The target is the HPt domain-containing protein from Colwelliaceae, and the binder is a 67-residue minibinder.

Target sequence: MANFNGIDFDVGVSNVLGDEALFKEILVMFYQDHYLDGDKLQSAIQEKDIDSVKHIVHTLKGVACSVGAIDLFEATKVFDLAVNDDKREDFDRLFSKLSPEINRVMKGIELLLDVS

Starting binder sequence: MSPLEVAERLAELYRENGFRVRLYEENGFYVVEDLDTGYIAAASRKRSARKPFLLVFNISREEFKRL

Every structure and every outcome described here is computed, not measured, so all statements about binding are predictions.

### Design 1: Leu13→Tyr

Owing to Leu13→Tyr, in helix 1 of the binder, the complex is predicted to weaken. Neither the starting design nor the variant gives a pose reliable enough to read contacts from, so the reason stays open. The starting design remains the template, with Leu13 in place.

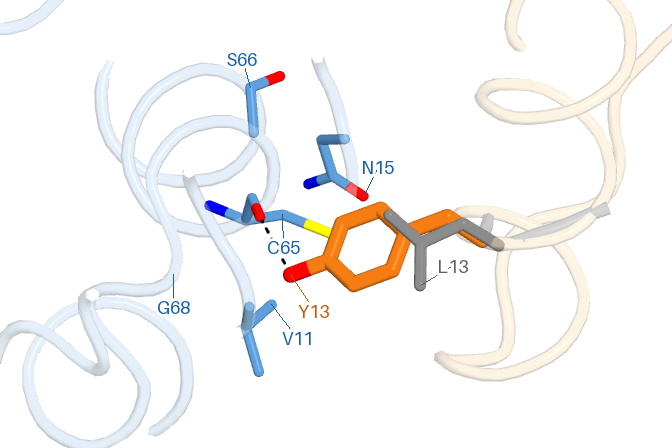
Close-up of Leu13→Tyr, with the old side chain in gray, the new one in orange and target residues Val11, Asn15, Cys65, Ser66 and Gly68 in blue; the old binder is laid onto the new pose. Dashes in these pictures mark polar contacts in a single prediction; the discussion ignores those that don't recur across predictions.

### Design 2: Tyr39→Arg

For Tyr39→Arg, in strand 3, the model expects binding to rise by a large margin. The complex now has a readable pose, yet Arg39 itself makes no lasting contact with the target. The contacts therefore do not explain the gain. Arg39 is carried forward in the new template.

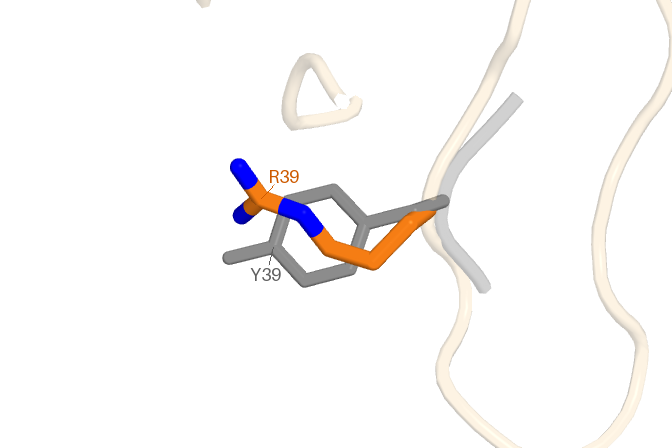
Close-up of Tyr39→Arg, where no target residue is close enough to be drawn.

### Design 3: Pro3→Arg, Pro52→Thr and Phe53→Met

The short version for Pro3→Arg in helix 1 with Pro52→Thr and Phe53→Met in a loop: likely much worse binding. In the template, Pro3 packs against the target's Met29, and Pro52 against Asp33 and His34. Phe53 covers Met29, Phe30 and Asp33, while its backbone hydrogen-bonds to Asp33 and His34. In the variant the pose shifts: Arg3 has no steady contact, Thr52 only grazes Glu25, and Met53 keeps Met29 alone. Binder residues Met1, Phe19 and Arg47 also lose contacts. Loss of the aromatic ring at 53 may contribute, but the three mutations cannot be separated. The template is unchanged.

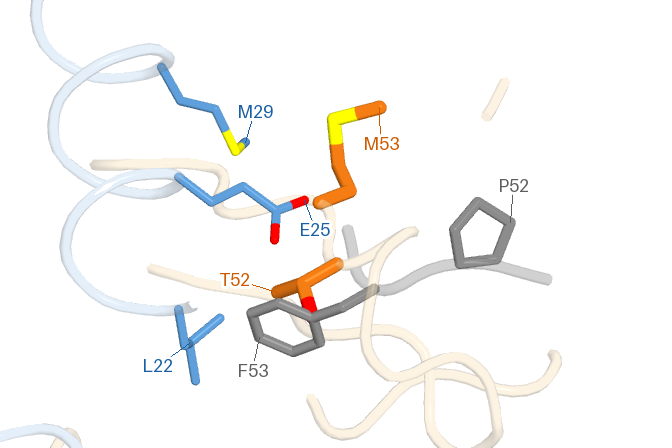
Close-up of Phe53→Met and Pro52→Thr with target residues Leu22, Glu25 and Met29, the old binder laid onto the new pose.

### Design 4: Tyr14→Leu, Val56→Pro and Arg66→Lys

In terms of binding the target, Tyr14→Leu (helix 1), Val56→Pro (strand 4) and Arg66→Lys (helix 2) presumably make the binder far inferior to the template. Tyr14 packs on the target's Leu17, and its side chain hydrogen-bonds to the backbone of Asn15; Leu14 has only a faint contact with Gly62. Position 56 moves from Gly62 to Val63 and Ser66, and a slight contact between Arg66 and His58 disappears. The binder settles into a different pose. Leucine cannot replace tyrosine's hydrogen bond, which is one plausible factor among three mutations. None is kept.

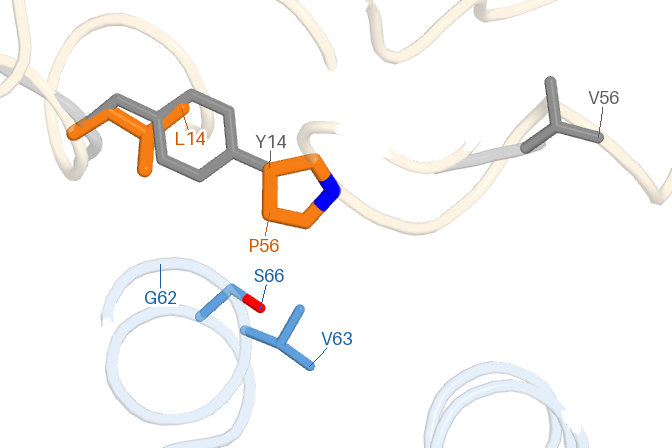
Close-up of Val56→Pro and Tyr14→Leu with target residues Gly62, Val63 and Ser66, the old binder laid onto the new pose.

### Design 5: Pro3→Val, Leu54→Gln and Val56→Arg

Under the Pro3→Val, Leu54→Gln and Val56→Arg variant, interaction with the target is predicted to be strongly disfavoured. In the template, Pro3 packs on Met29, Leu54 on Thr59 and Gly62, and Val56 on Gly62. The variant yields no dependable pose. Polar glutamine and charged arginine probably suit this closely packed part of strand 4 poorly, though the share of each mutation is unknown. The template stands.

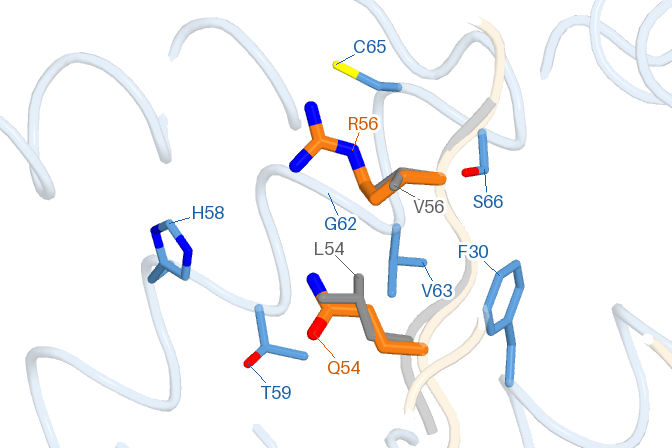
Close-up of Leu54→Gln and Val56→Arg with target residues Phe30, His58, Thr59, Gly62, Val63, Cys65 and Ser66, the variant laid onto the template's pose.

### Design 6: Met1→Val

Owing to Met1→Val, at the binder's flexible start, the complex is predicted to weaken. Met1 packs on the target's Leu22 and Glu25; Val1 keeps Glu25 and reaches Met29 but loses Leu22. Leu10 gains contacts with Val16 and Leu22, while Tyr14 loses its hydrogen bond to Asn15, Phe19 its contact with Leu17, and Leu54 its contact with Thr59. The shorter valine may simply cover less surface. Met1 stays in the template.

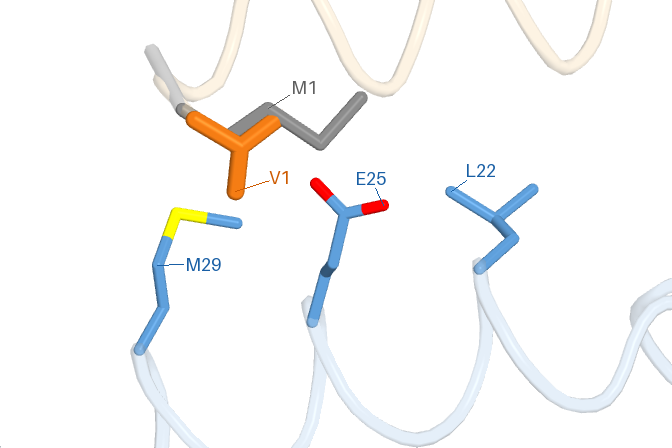
Close-up of Met1→Val with target residues Leu22, Glu25 and Met29.

### Design 7: Pro3→Arg

For Pro3→Arg alone, the model expects binding to fall sharply. This is surprising locally: Arg3 still packs on Met29 and adds a salt bridge with the target's Asp33. Elsewhere, however, Met1 loses Leu22, and Arg47 loses both its packing on Met29 and its hydrogen bond to Gln32. These losses may outweigh the new charge pair. Pro3 is retained.

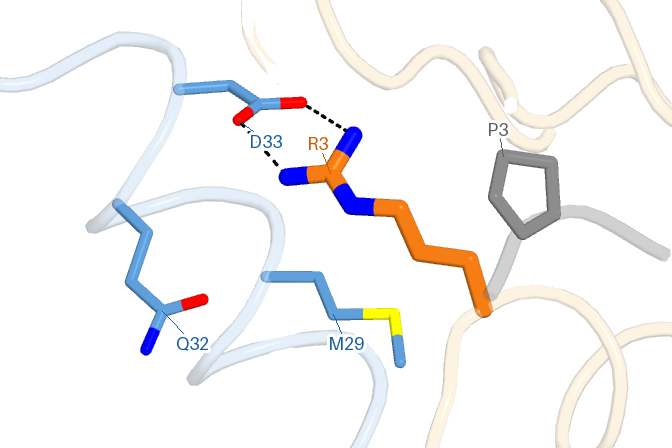
Close-up of Pro3→Arg with target residues Met29, Gln32 and Asp33.

### Design 8: Lys51→Glu

The short version for Lys51→Glu, in the loop before strand 4: likely better binding. Lys51 has no steady contact with the target, whereas Glu51 lightly touches His55, and Leu10 additionally packs on Leu22. An acidic side chain is plausibly a better neighbour for histidine than a basic one. Glu51 joins Arg39 in the new template.

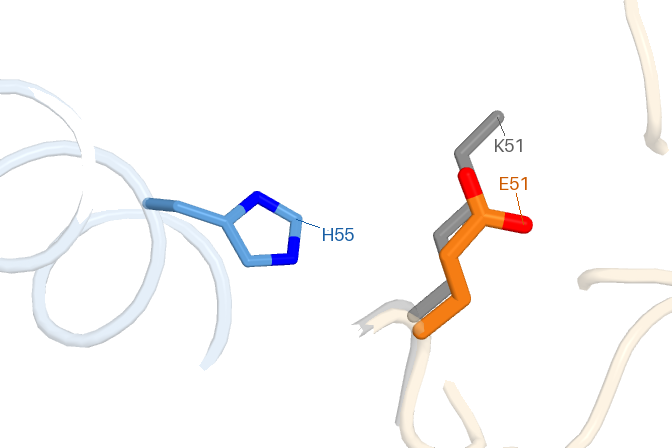
Close-up of Lys51→Glu with target residue His55.

### Design 9: Met1→Val

In terms of binding the target, Met1→Val, now made beside Glu51, presumably leaves the binder far inferior to the template. Met1 here packs on Leu22, Glu25 and Met29, and Val1 again gives up Leu22. Pro3 and Val6 both lose Met29, and Arg47 loses its hydrogen bond to Gln32. The smaller side chain again seems to fill this area less well. Met1 remains.

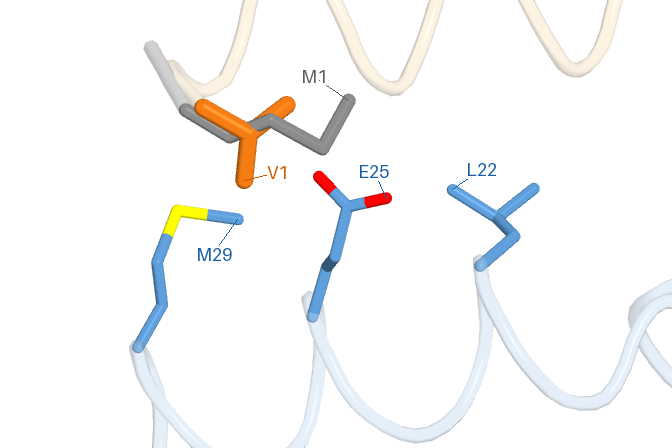
Close-up of Met1→Val with target residues Leu22, Glu25 and Met29.

### Design 10: Pro3→Arg, Asp36→Glu and Ser44→Ile

Under the Pro3→Arg, Asp36→Glu and Ser44→Ile variant, interaction with the target is predicted to be favoured. Arg3 exchanges proline's packing on Met29 for a salt bridge with Asp33. Positions 36 (loop) and 44 (strand 3) have no steady target contact before or after. Val6 gains Leu22; Leu13 trades Val16 for Asp19; Arg47 loses its links to Gln32 and Asp33. Arg3 may take over the pairing with Asp33, but the same mutation alone fared badly in an earlier template, so the gain belongs to the set. All three mutations are carried forward.

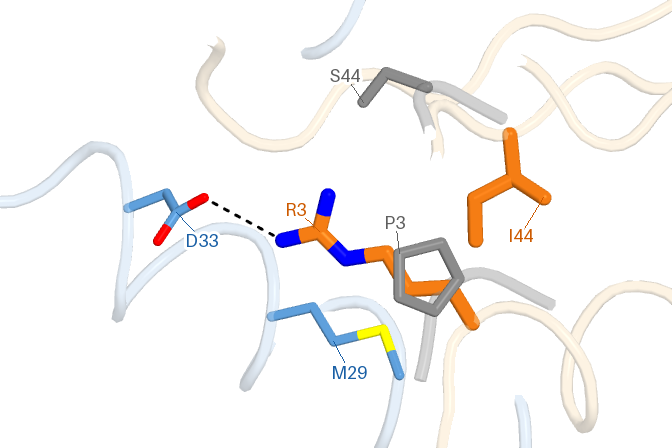
Close-up of Pro3→Arg and Ser44→Ile with target residues Met29 and Asp33.

### Design 11: Arg3→Val, Leu55→Thr and Phe57→Thr

Owing to Arg3→Val, Leu55→Thr and Phe57→Thr, the complex is predicted to weaken greatly. The template has the Arg3–Asp33 salt bridge, Leu55 packed on Ile26 with its backbone hydrogen-bonded to Ser66, and Phe57 packed on Asn15 and Ser66. With the mutations, no trustworthy pose remains. Threonine is smaller and more polar than leucine or phenylalanine, which may cost packing along strand 4, but the mutations are not isolated. The template is kept.

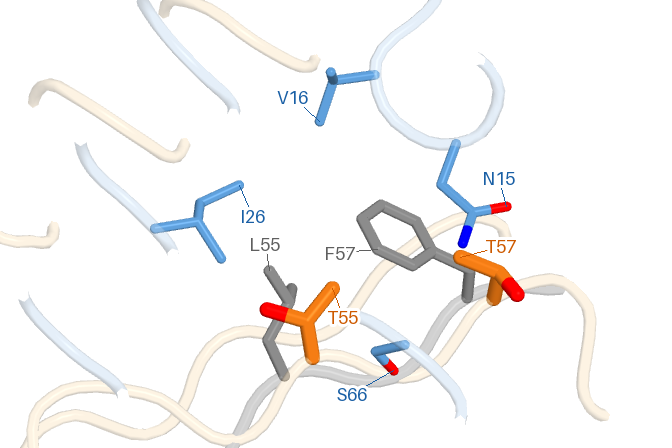
Close-up of Phe57→Thr and Leu55→Thr with target residues Asn15, Val16, Ile26 and Ser66, the variant laid onto the template's pose.

### Design 12: Pro52→Ser

For Pro52→Ser, the model expects binding to fall sharply. Pro52 packs on the target's His34 and Thr59. In the variant the binder adopts a different pose, with the backbone of Ser52 hydrogen-bonded to Glu25 instead. Serine's smaller nonpolar surface may not hold the original arrangement. Pro52 stays.

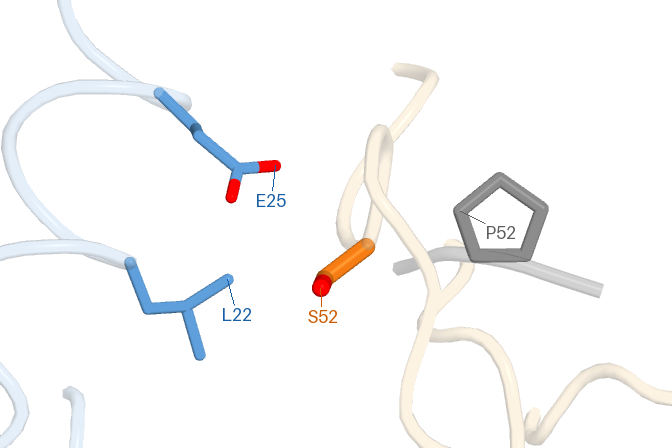
Close-up of Pro52→Ser with target residues Leu22 and Glu25, the old binder laid onto the new pose.

### Design 13: Val6→Ile, Glu51→Phe and Val56→Pro

The short version for Val6→Ile, Glu51→Phe and Val56→Pro: likely much worse binding. In the template, Val6 packs on Leu22 and Met29, Glu51 hydrogen-bonds to His55, and Val56 lightly touches Gly62 and Ser66. The variant has no reliable pose. Phenylalanine's side chain cannot supply the hydrogen bond to His55, though any of the three mutations could be responsible. The template is unchanged.

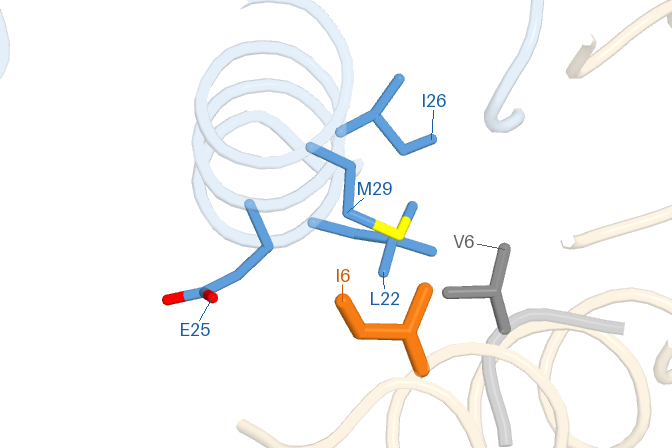
Close-up of Val6→Ile with target residues Leu22, Glu25, Ile26 and Met29.

### Design 14: Glu51→Thr, Phe53→His and Phe57→Lys

In terms of binding the target, Glu51→Thr, Phe53→His and Phe57→Lys presumably make the binder far inferior to the template. Thr51 packs on His55 but loses the hydrogen bond. Phe53 spans Ile26, Met29, Phe30, Asp33 and Val63, with backbone hydrogen bonds to Asp33 and His34; His53 reaches only Thr59 and Val63. Phe57 packs on Asn15 and Ser66, while Lys57 just grazes Cys65 and Ser66. The pose shifts, and new contacts from Leu54 and Val56 accompany losses at Met1, Leu10 and Pro52. Replacing two large aromatics with more polar side chains probably hurts, but the shares are unclear. Nothing is carried forward.

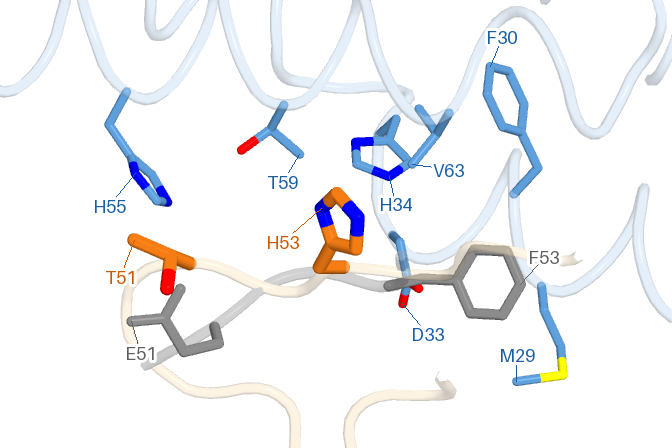
Close-up of Phe53→His and Glu51→Thr with target residues Met29, Phe30, Asp33, His34, His55, Thr59 and Val63.

### Design 15: Ser2→Asp, Leu13→Phe and Phe53→Ile

Under the Ser2→Asp, Leu13→Phe and Phe53→Ile variant, interaction with the target is predicted to be strongly disfavoured. Ser2 only brushes Met29, Leu13 packs on Leu17 and Asp19, and Phe53 makes its broad set of contacts. None can be read in the variant, which lacks a dependable pose. Isoleucine is greasy but has no aromatic ring, a possible factor within this mixed set. The template remains.

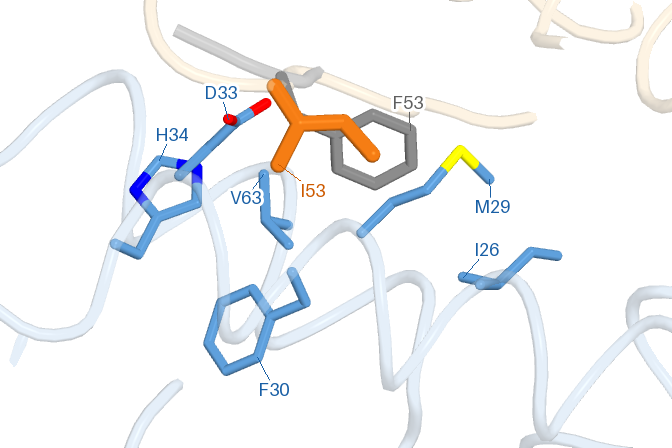
Close-up of Phe53→Ile with target residues Ile26, Met29, Phe30, Asp33, His34 and Val63.

### Design 16: Phe53→His

Owing to Phe53→His alone, the complex is predicted to weaken greatly. The packing of Phe53 on Ile26, Met29, Phe30, Asp33 and Val63, and its backbone hydrogen bonds, give way to a pose too uncertain to read. Histidine is smaller and more polar, so it probably suits this largely greasy pocket less well. Phe53 is retained.

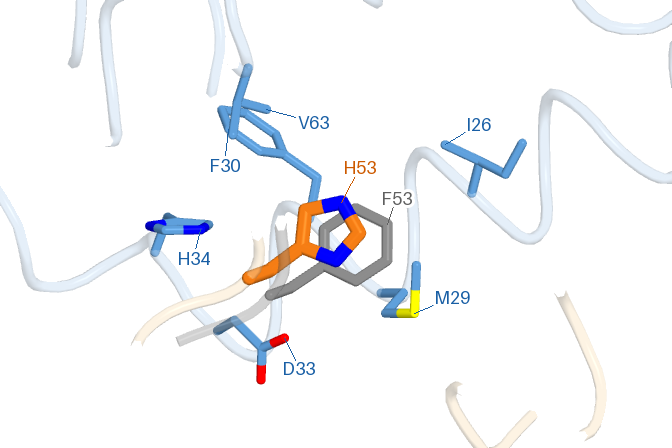
Close-up of Phe53→His with target residues Ile26, Met29, Phe30, Asp33, His34 and Val63.

### Design 17: Leu13→Arg

For Leu13→Arg, the model expects binding to hold at about the same level. Arg13 keeps the packing on Leu17 and Asp19 and adds a salt bridge with Asp19; Val6 gains Ile26 and Val56 gains Gly62. The binder's Arg9 already pairs with Asp19, so a second positive charge may add little. Leu13 stays in the template.

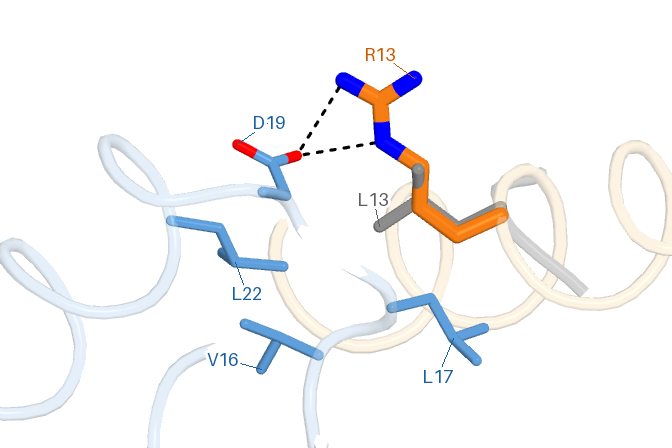
Close-up of Leu13→Arg with target residues Val16, Leu17, Asp19 and Leu22.

### The final design

The best design overall is design 10, which carries Pro3→Arg, Asp36→Glu, Tyr39→Arg, Ser44→Ile and Lys51→Glu. It is predicted to bind far better than the starting design, through a confidently modelled interface.

Final binder sequence: MSRLEVAERLAELYRENGFRVRLYEENGFYVVEDLETGRIAAAIRKRSAREPFLLVFNISREEFKRL

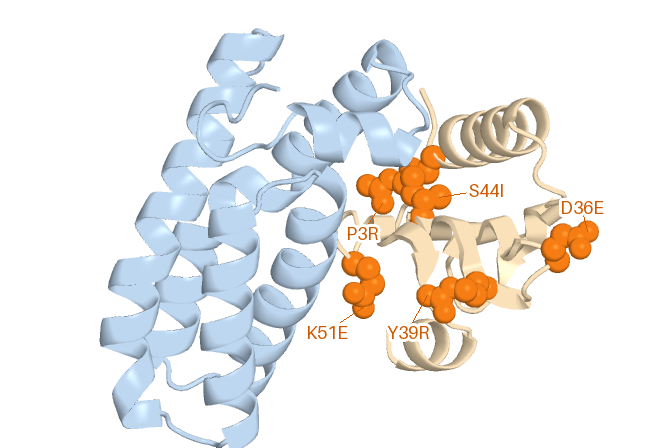
The whole final complex, with the target in pale blue, the binder in pale orange and the side chains that differ from the start as orange spheres.

### What this target wants from a binder

The predictions favor a large aromatic at position 53, set among the target's Ile26, Met29, Phe30 and Val63. Histidine alone fails there, and methionine and isoleucine fail in combinations. Proline at 52 is also favored: serine alone is much worse, and threonine fares no better within a set. Met1 outperforms valine in both templates tested.

Around these, greasy side chains at 54, 55 and 57 pack on the target, and Tyr14 adds a hydrogen bond. Polar or smaller replacements there accompany large predicted losses, but always alongside other mutations. Proline or arginine at 56 carries the same warning and the same doubt.

Charge appears useful at the edges. Glu51 suits His55, and Arg9 and Arg3 pair with Asp19 and Asp33. Arg3 depends on context, however, as it is harmful alone in one template and part of a gain in another. Position 13 accepts leucine or arginine about equally, while tyrosine and phenylalanine appear only in weaker designs. Arg39 accompanies the largest predicted gain without touching the target, a reminder that contacts alone do not explain every result.